# Tuning a nanobody against a stress-response A/B barrel protein

The starting design is a 122-residue nanobody (VHH), modelled with CDR1 and CDR2 against a helical face of its target and CDR3 beside a strand. The target is a stress-response A/B barrel domain-containing protein from Papaveroideae, possibly just one domain of it. All structures and binding effects here are computed, not measured.

Target: MENSAPKEFKPETTEVKHVLVVKFKPETTEERIEELIKEFVKLTDVFKSIKNFIWGKDESIANMTGGNTHVFQLTFDTMEDVNAYIAHPAHMGFAKQLLEATDSIILMDYKPVTVTIPHA

Starting nanobody: QVQLVESGGGLVQPGGSLRLSCAASGFLIYLYSMGWYRQAPGKQRELVARFSILDDPEYADSVKGRFTISGDNAKNTVYLQMNSLKPEDTAVYYCNAKGLGKLAPGEPSEYWGQGTQVTVSS

Structure prediction before any mutation:
Amino acid sequence: MENSAPKEFKPETTEVKHVLVVKFKPETTEERIEELIKEFVKLTDVFKSIKNFIWGKDESIANMTGGNTHVFQLTFDTMEDVNAYIAHPAHMGFAKQLLEATDSIILMDYKPVTVTIPHA
Amino acid sequence: QVQLVESGGGLVQPGGSLRLSCAASGFLIYLYSMGWYRQAPGKQRELVARFSILDDPEYADSVKGRFTISGDNAKNTVYLQMNSLKPEDTAVYYCNAKGLGKLAPGEPSEYWGQGTQVTVSS
């Protein structure tokens, strides 16, 4: 088998990544942010359609975040599941709290295209 | 695509009632600031009522106590219940949606319906 096989874009899957990139208001305290993250994670107890939940704080040095500091990525099986989740009253309750605490939210829903990296 | 479709307008006598509906598609109303505006012939378009998940309903002084804005998130529809209608309420009523504040750097998205005529006369 050749060691330098070309990279490959695998077919689109039905899996969906629901991504939020968040800029908190200056007055939103670290304590409040921690509380909001805990509340966000608690949605995994309500919504079994959330198959994976990861989040992180920005570590970049390029100063190109526009003030966004946090990224959240949830995994669903389908866009139908994402849409049902967003429209659910339990999500509406959390959404209100998050919107009250933030200056902006960038929201993306995407179906991953996997690139096969032969040397990995 | 985003679309707002108003309905429920018509001719009504003074003192009567109408309920306007604004069916939204392409976005979820609870994530937007939703409102009703009106424009009478020769007048500027004016805010009638507006609400959001962040802000309790706000009303023009001329309609307070008579009009009620509400939403049905399951039907993705906003309503304006208009009671005790007066000839001066005669106008084209427009549904409006604005993004909540500073969604990403830049202006919030804003959308308008085509309008529905309300005529109050004897």

Numbering runs sequentially along each chain, without an antibody scheme. In CDR1, Leu28 rests on target Ile86 and Ala87, while Tyr30 lies against target Ile86 and Met92 and hydrogen-bonds to His91 and the Ile86 backbone. In CDR2, Ile53 meets target Lys96, and Leu54 meets target Leu99 and Glu100. Framework Asn73 touches target Met92, and CDR3's Lys102 touches target Asp103.

Each step mutates the parent, meaning the best nanobody so far, and is judged against it.

## CDR1 and its neighbouring loops

Step 1 is Leu31Ala, in CDR1, and the predicted consequence is greatly weakened binding. The leucine only grazes target Ile86 and Leu99, yet with alanine the complex has no reliable pose. Such light contacts hardly explain the loss; perhaps the side chain also supports its own loop.

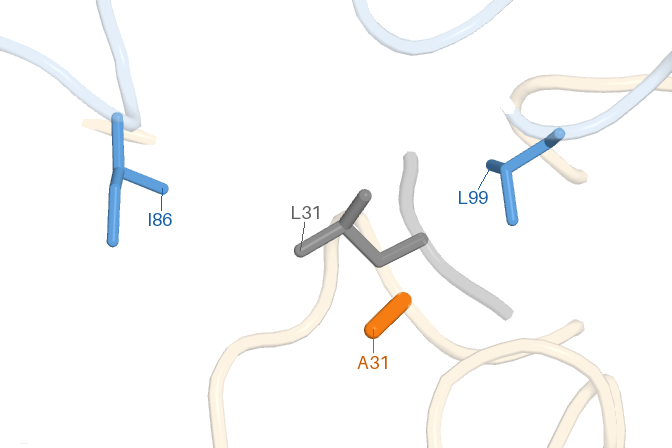
Leu31Ala near target Ile86 and Leu99, with the old side chain gray, the new one orange and target residues blue. Only one of the repeated predictions is pictured each time, with dashes for its possible hydrogen bonds; the description keeps to bonds found in a majority of the models.

Step 2 pairs Ile53Thr in CDR2 with Lys102Asp in CDR3, and predicted affinity goes down. Threonine still lies against target Lys96, while the aspartate trades target Asp103 for Ser104. Threonine's smaller hydrophobic surface may matter, but this pair cannot separate the two effects.

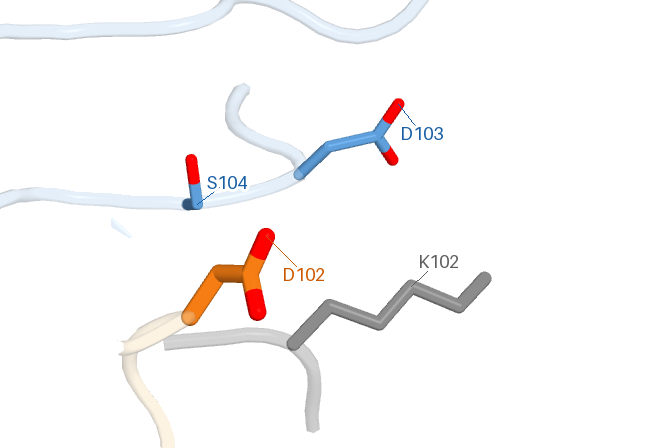
Lys102Asp beside target Asp103 and Ser104.

Step 3 evaluates Tyr30Glu, and the computed call is unfavorable. Glutamate keeps contact with target Ile86 and Met92 but loses the tyrosine's hydrogen bonds. Binder Leu28, Leu31 and Ile53 gain contacts, while Leu54 lets go of target Glu100 and Asn73 of Met92. A carboxylate is probably a poor substitute for a ring on this largely nonpolar patch.

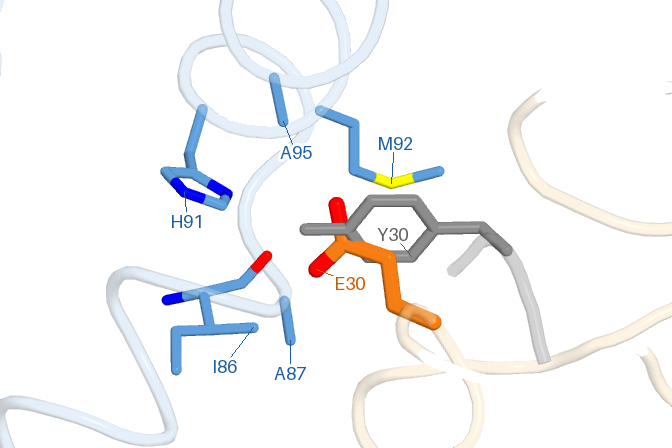
Tyr30Glu among target Ile86, Ala87, His91, Met92 and Ala95.

## CDR2 along the helix

Should Leu54Lys be made, as in step 4, recognition of the target is expected to deteriorate. Lysine keeps the contacts with target Leu99 and Glu100, but no salt bridge to the glutamate appears. The pose shifts, bringing binder Lys102 against target Ile106. Leucine's compact, nonpolar shape seems the better match.

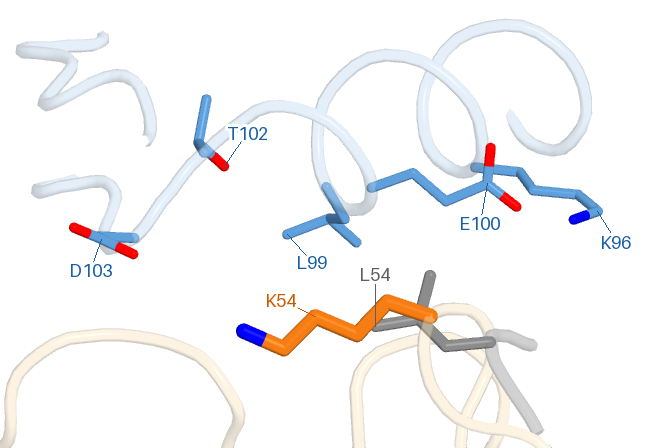
Leu54Lys with target Lys96, Leu99, Glu100, Thr102 and Asp103.

Here's the takeaway for step 5, Ile53Arg: modelled binding deteriorates sharply. Isoleucine leans on target Lys96, whereas arginine yields no dependable pose. A long cationic side chain next to a lysine could bring both crowding and repulsion.

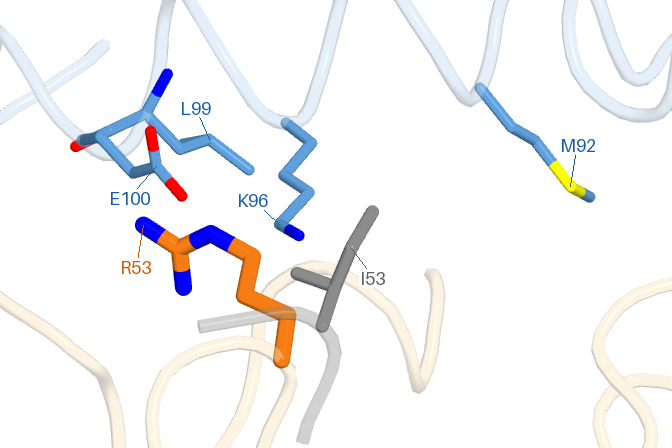
Ile53Arg near target Met92, Lys96, Leu99 and Glu100.

Step 6 is Ile53Asp, and the predicted consequence is much weaker binding. Opposite charge might seem to suit target Lys96, but again no convincing pose emerges. With both charges faring badly, the isoleucine likely serves by covering the lysine's hydrocarbon stem.

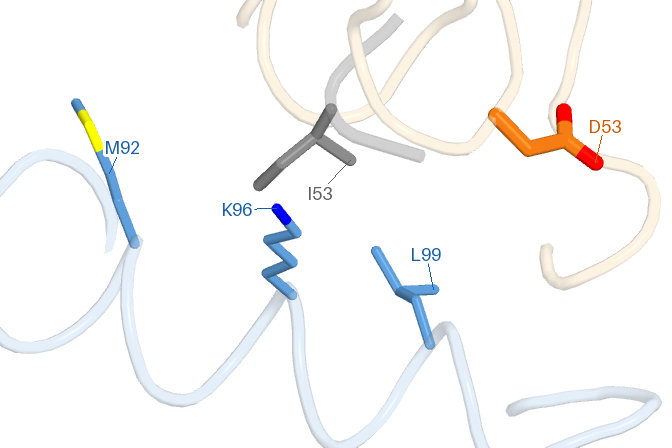
Ile53Asp, laid onto the parent's pose, near target Met92, Lys96 and Leu99.

## Around the helix and the strand

In step 7, predicted affinity for the Leu31Gly variant goes far down. Leucine's light touch on target Ile86 and Leu99 gives way to an unresolved pose. Together with alanine, this suggests the position needs bulk, and glycine may also loosen CDR1.

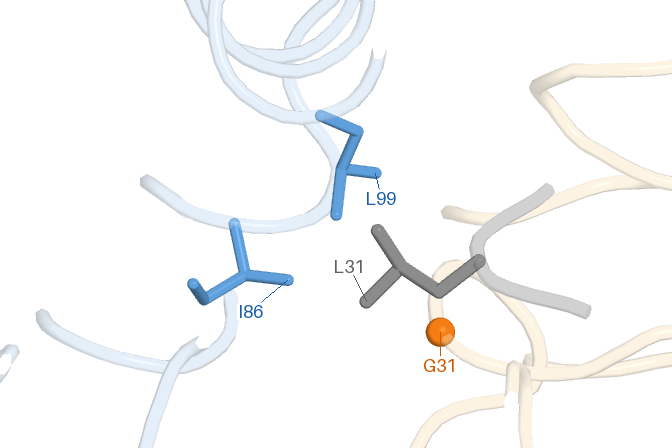
Leu31Gly near target Ile86 and Leu99.

Step 8 evaluates Lys102Asp with Ala104Gly, both in CDR3, and the computed call is neutral. The lysine's contact with target Asp103 and the alanine's faint one with Ile105 disappear, and neither replacement finds a lasting partner. Binder Leu103 reaches target Asp103 instead, which may compensate. The parent stays, and Ile53Thr becomes the likelier culprit in step 2.

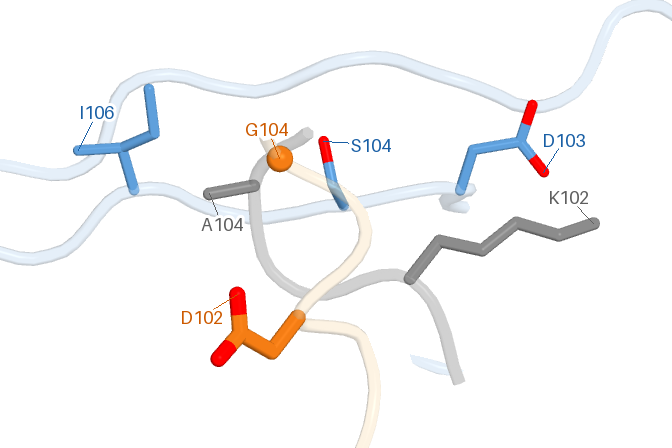
Lys102Asp and Ala104Gly with target Asp103, Ser104 and Ile106.

Should Tyr30Lys and Leu103Ile be made together, as in step 9, recognition is expected to deteriorate severely. No trustworthy pose remains. Binder Leu103, in CDR3, only brushes target Ile105, whereas Tyr30 supplies packing and hydrogen bonds, so I suspect the lost ring, though neither mutation is tested alone.

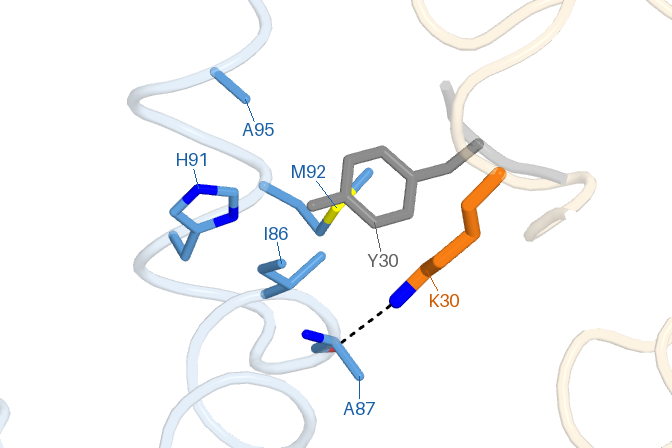
Tyr30Lys among target Ile86, Ala87, His91, Met92 and Ala95.

The takeaway for step 10, Tyr30Phe with Lys102Glu, is that modelled binding deteriorates. Phenylalanine sits against target Ile86, His91 and Met92 but lacks a hydroxyl, and the tyrosine's hydrogen bonds vanish. The glutamate merely skims target Asp103, Ser104 and Ile105. Either change could carry the cost.

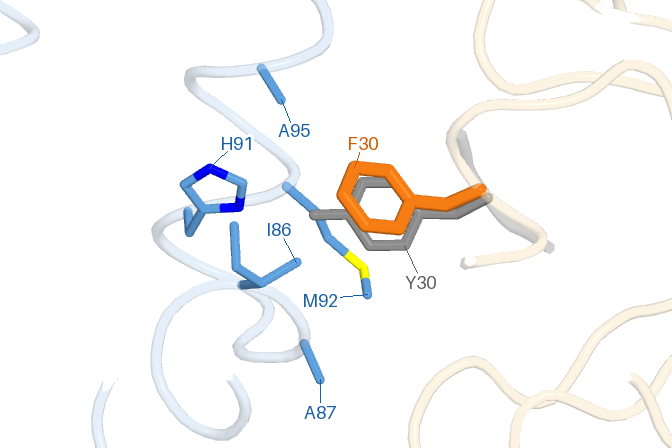
Tyr30Phe among target Ile86, Ala87, His91, Met92 and Ala95.

Step 11 is Ile53Phe, and the predicted consequence is greatly weakened binding. Isoleucine's seat on target Lys96 gives way to no credible pose at all. Hydrophobicity alone is apparently not enough: the site seems to suit a compact, branched aliphatic group.

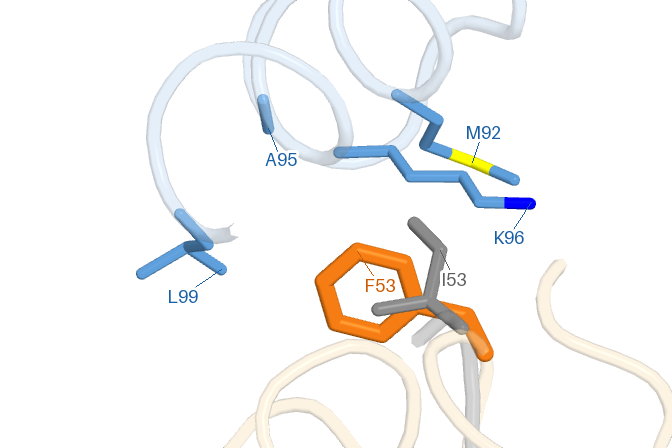
Ile53Phe near target Met92, Ala95, Lys96 and Leu99.

For step 12, Leu31Arg with Ala104Trp, predicted affinity goes down. Arginine reaches past the leucine's neighbours to hydrogen-bond with the backbone of target Ile105, while tryptophan makes no lasting contact. Binder Tyr30 gains packing on target His91, Ala95 and Leu99 but loses its hydrogen bonds, which may outweigh the new one.

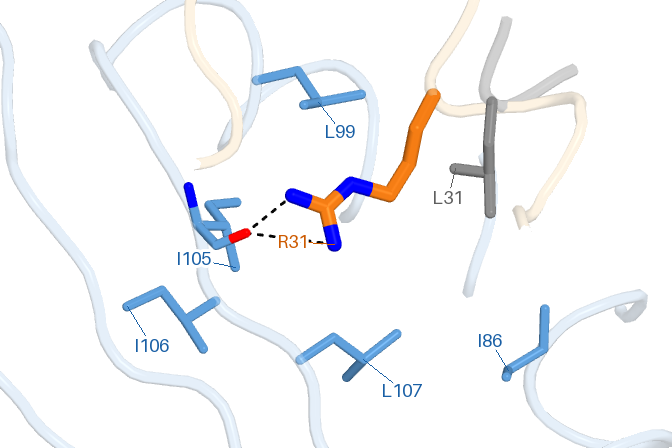
Leu31Arg with target Ile86, Leu99, Ile105, Ile106 and Leu107.

Step 13 evaluates Leu31Phe with Lys102Arg, and the computed call is unfavorable. Phenylalanine settles onto target Ile86 and Leu99. Arginine touches target Leu99 and Ser104 and hydrogen-bonds to the backbone at Leu99 and Thr102, while its own backbone pairs with Ile105. However, it also approaches the like charge of target Lys25, and binder Tyr30 moves its backbone bond from target Ile86 to Met92. Repulsion or strain may offset the added contacts.

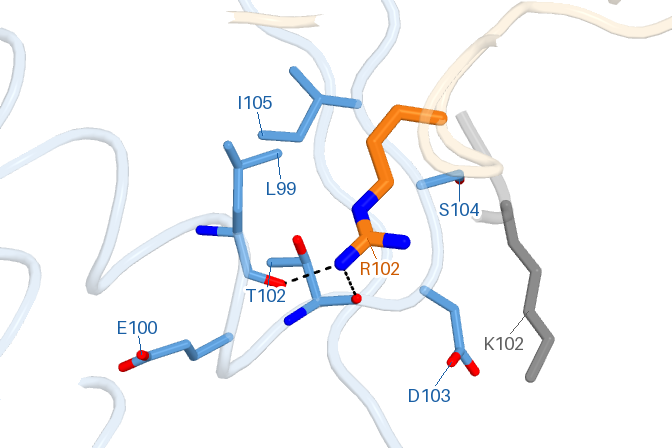
Lys102Arg, with the old binder laid onto the new pose, near target Leu99, Glu100 and Thr102 to Ile105.

## The rim of CDR1 and the CDR3 loop

Should Leu28Tyr and Gly101Val be made, as in step 14, recognition is expected to improve. Where leucine rests on target Ile86 and Ala87, tyrosine lies against Ile86 and Leu107 and hydrogen-bonds to Asn83 and Asp109. In CDR3, valine covers target Leu99 and Thr102, where glycine has no steady partner.

The pose shifts: binder Tyr30 exchanges its hydrogen bonds for packing on target His91 and Ala95, and Leu31 gains contact with target Leu99 as Leu54 loses it. Both mutations plausibly bury more nonpolar surface, though neither can claim the gain alone. This variant becomes the parent.

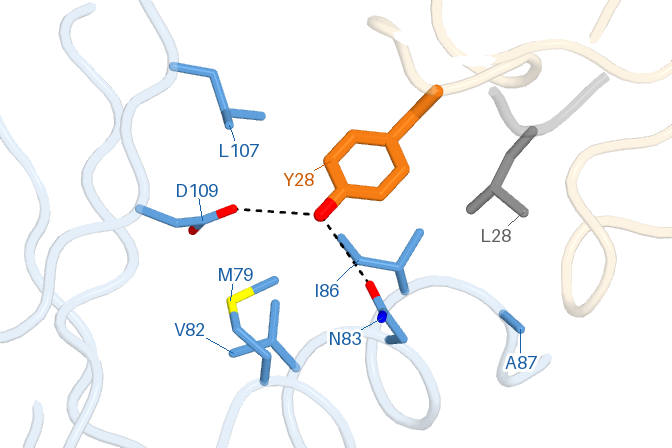
Leu28Tyr with target Met79, Val82, Asn83, Ile86, Ala87, Leu107 and Asp109.

The takeaway for step 15, Glu107Val in CDR3, is that modelled binding improves. Neither side chain holds a contact with the target, although binder Leu54 regains target Leu99. The contacts explain little, so an indirect effect on loop shape or charge is my guess. This mutation is carried forward too.

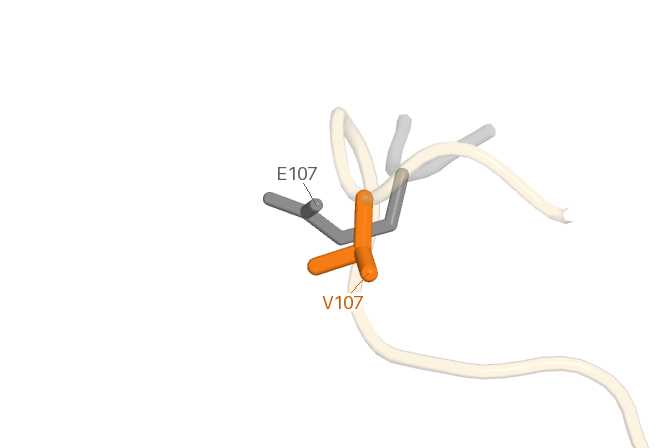
Glu107Val, with no target residue close enough to draw.

Step 16 combines Gly99Pro and Lys102Asp in CDR3, and the predicted consequence is preserved binding. Binder position 99 stays clear of the target either way. Aspartate removes the lysine's like-charge encounter with target Lys23, while keeping the Ser104 contact and the backbone-to-backbone bonds with target Asp103 and Ile105. Those bonds need no particular side chain, which may explain the tolerance. The parent stays.

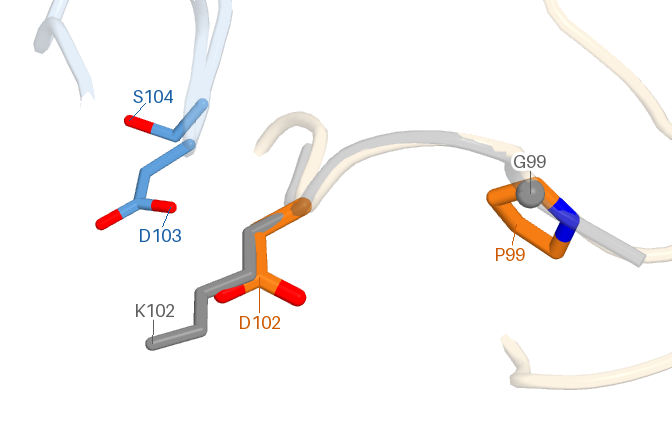
Lys102Asp and Gly99Pro with target Asp103 and Ser104.

## The helical face

For step 17, Tyr30Phe with Leu54Phe, predicted affinity falls steeply. Binder Phe30 keeps the tyrosine's contacts with target Ile86, His91, Met92, Ala95 and Leu99, while Phe54 adds target Lys96 to Leu99 and Glu100. Elsewhere, binder Tyr28 loses its bond to target Asn83, and Ile53 comes off target Met92. The larger residue in CDR2 may be levering the nanobody out of place.

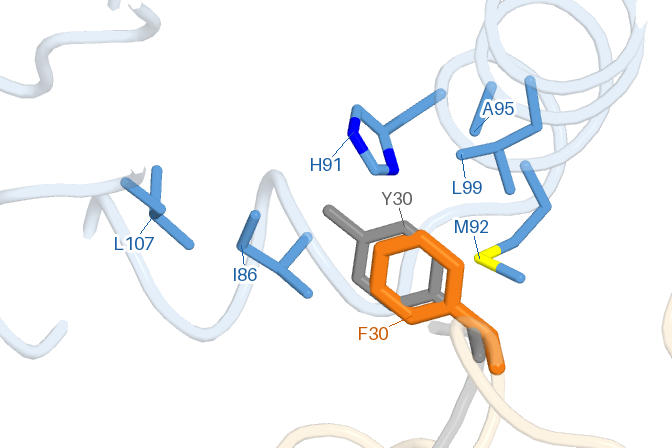
Tyr30Phe among target Ile86, His91, Met92, Ala95, Leu99 and Leu107.

Step 18 evaluates Leu54Tyr, and the computed call is strongly unfavorable. Tyrosine keeps leucine's partners, adds target Lys96 and hydrogen-bonds to the backbone of target Leu99 and Glu100. Yet binder Tyr28 again loses target Asn83, and Ile53 loses Met92. Since a single mutation reproduces this pattern, the ring at position 54 is probably the problem in step 17 as well.

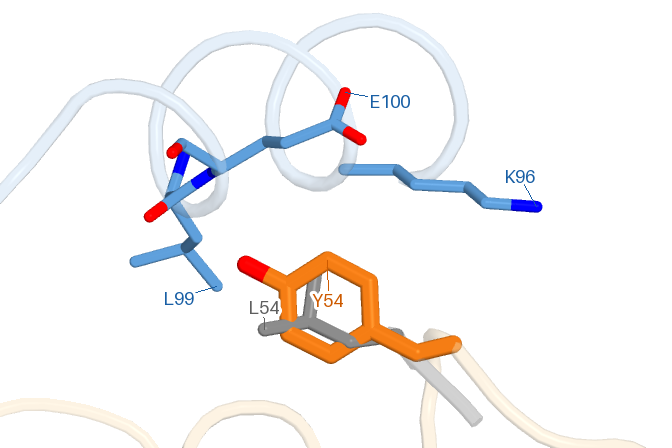
Leu54Tyr with target Lys96, Leu99 and Glu100.

## What this target wants

The best design carries Leu28Tyr, Gly101Val and Glu107Val. It is predicted to bind far better than the start, with a confidently modelled interface.

Final nanobody: QVQLVESGGGLVQPGGSLRLSCAASGFYIYLYSMGWYRQAPGKQRELVARFSILDDPEYADSVKGRFTISGDNAKNTVYLQMNSLKPEDTAVYYCNAKGLVKLAPGVPSEYWGQGTQVTVSS

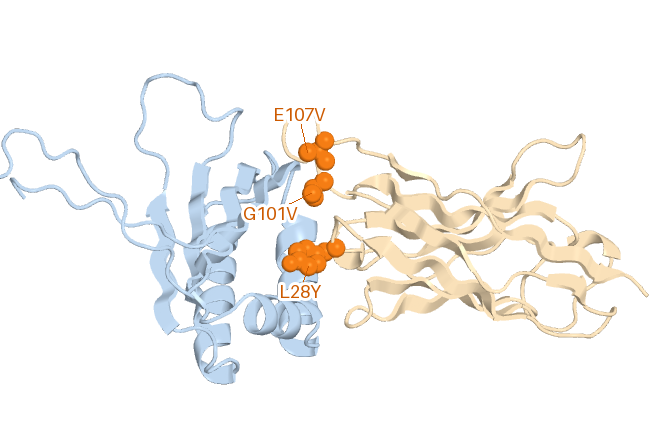
The whole final complex, target pale blue and binder pale orange, with side chains that differ from the start as orange spheres.

The predictions favor nonpolar coverage of the target's helical face from Ile86 to Leu99. Binder Tyr30 spans it, Leu31 touches target Leu99, and framework Asn73 meets Ala87 and Met92. In CDR2 they favor branched aliphatics: Ile53 against target Met92, Ala95 and Lys96, and Leu54 against Leu99 and Glu100.

At the edges, they favor Tyr28, whose ring covers target Ile86 and Leu107 and whose bond to Asn83 persists, together with Val101 on target Leu99 and Thr102. Valine also beats glutamate at binder position 107, without direct contact. Binder position 102 pairs with the target strand through its backbone and appears to accept lysine or aspartate.

The predictions argue against charge at binder positions 30, 53 and 54, rings at 53 and 54, and tiny residues at 31. Be wary, too, of a mutation that gains contacts locally while loosening those elsewhere.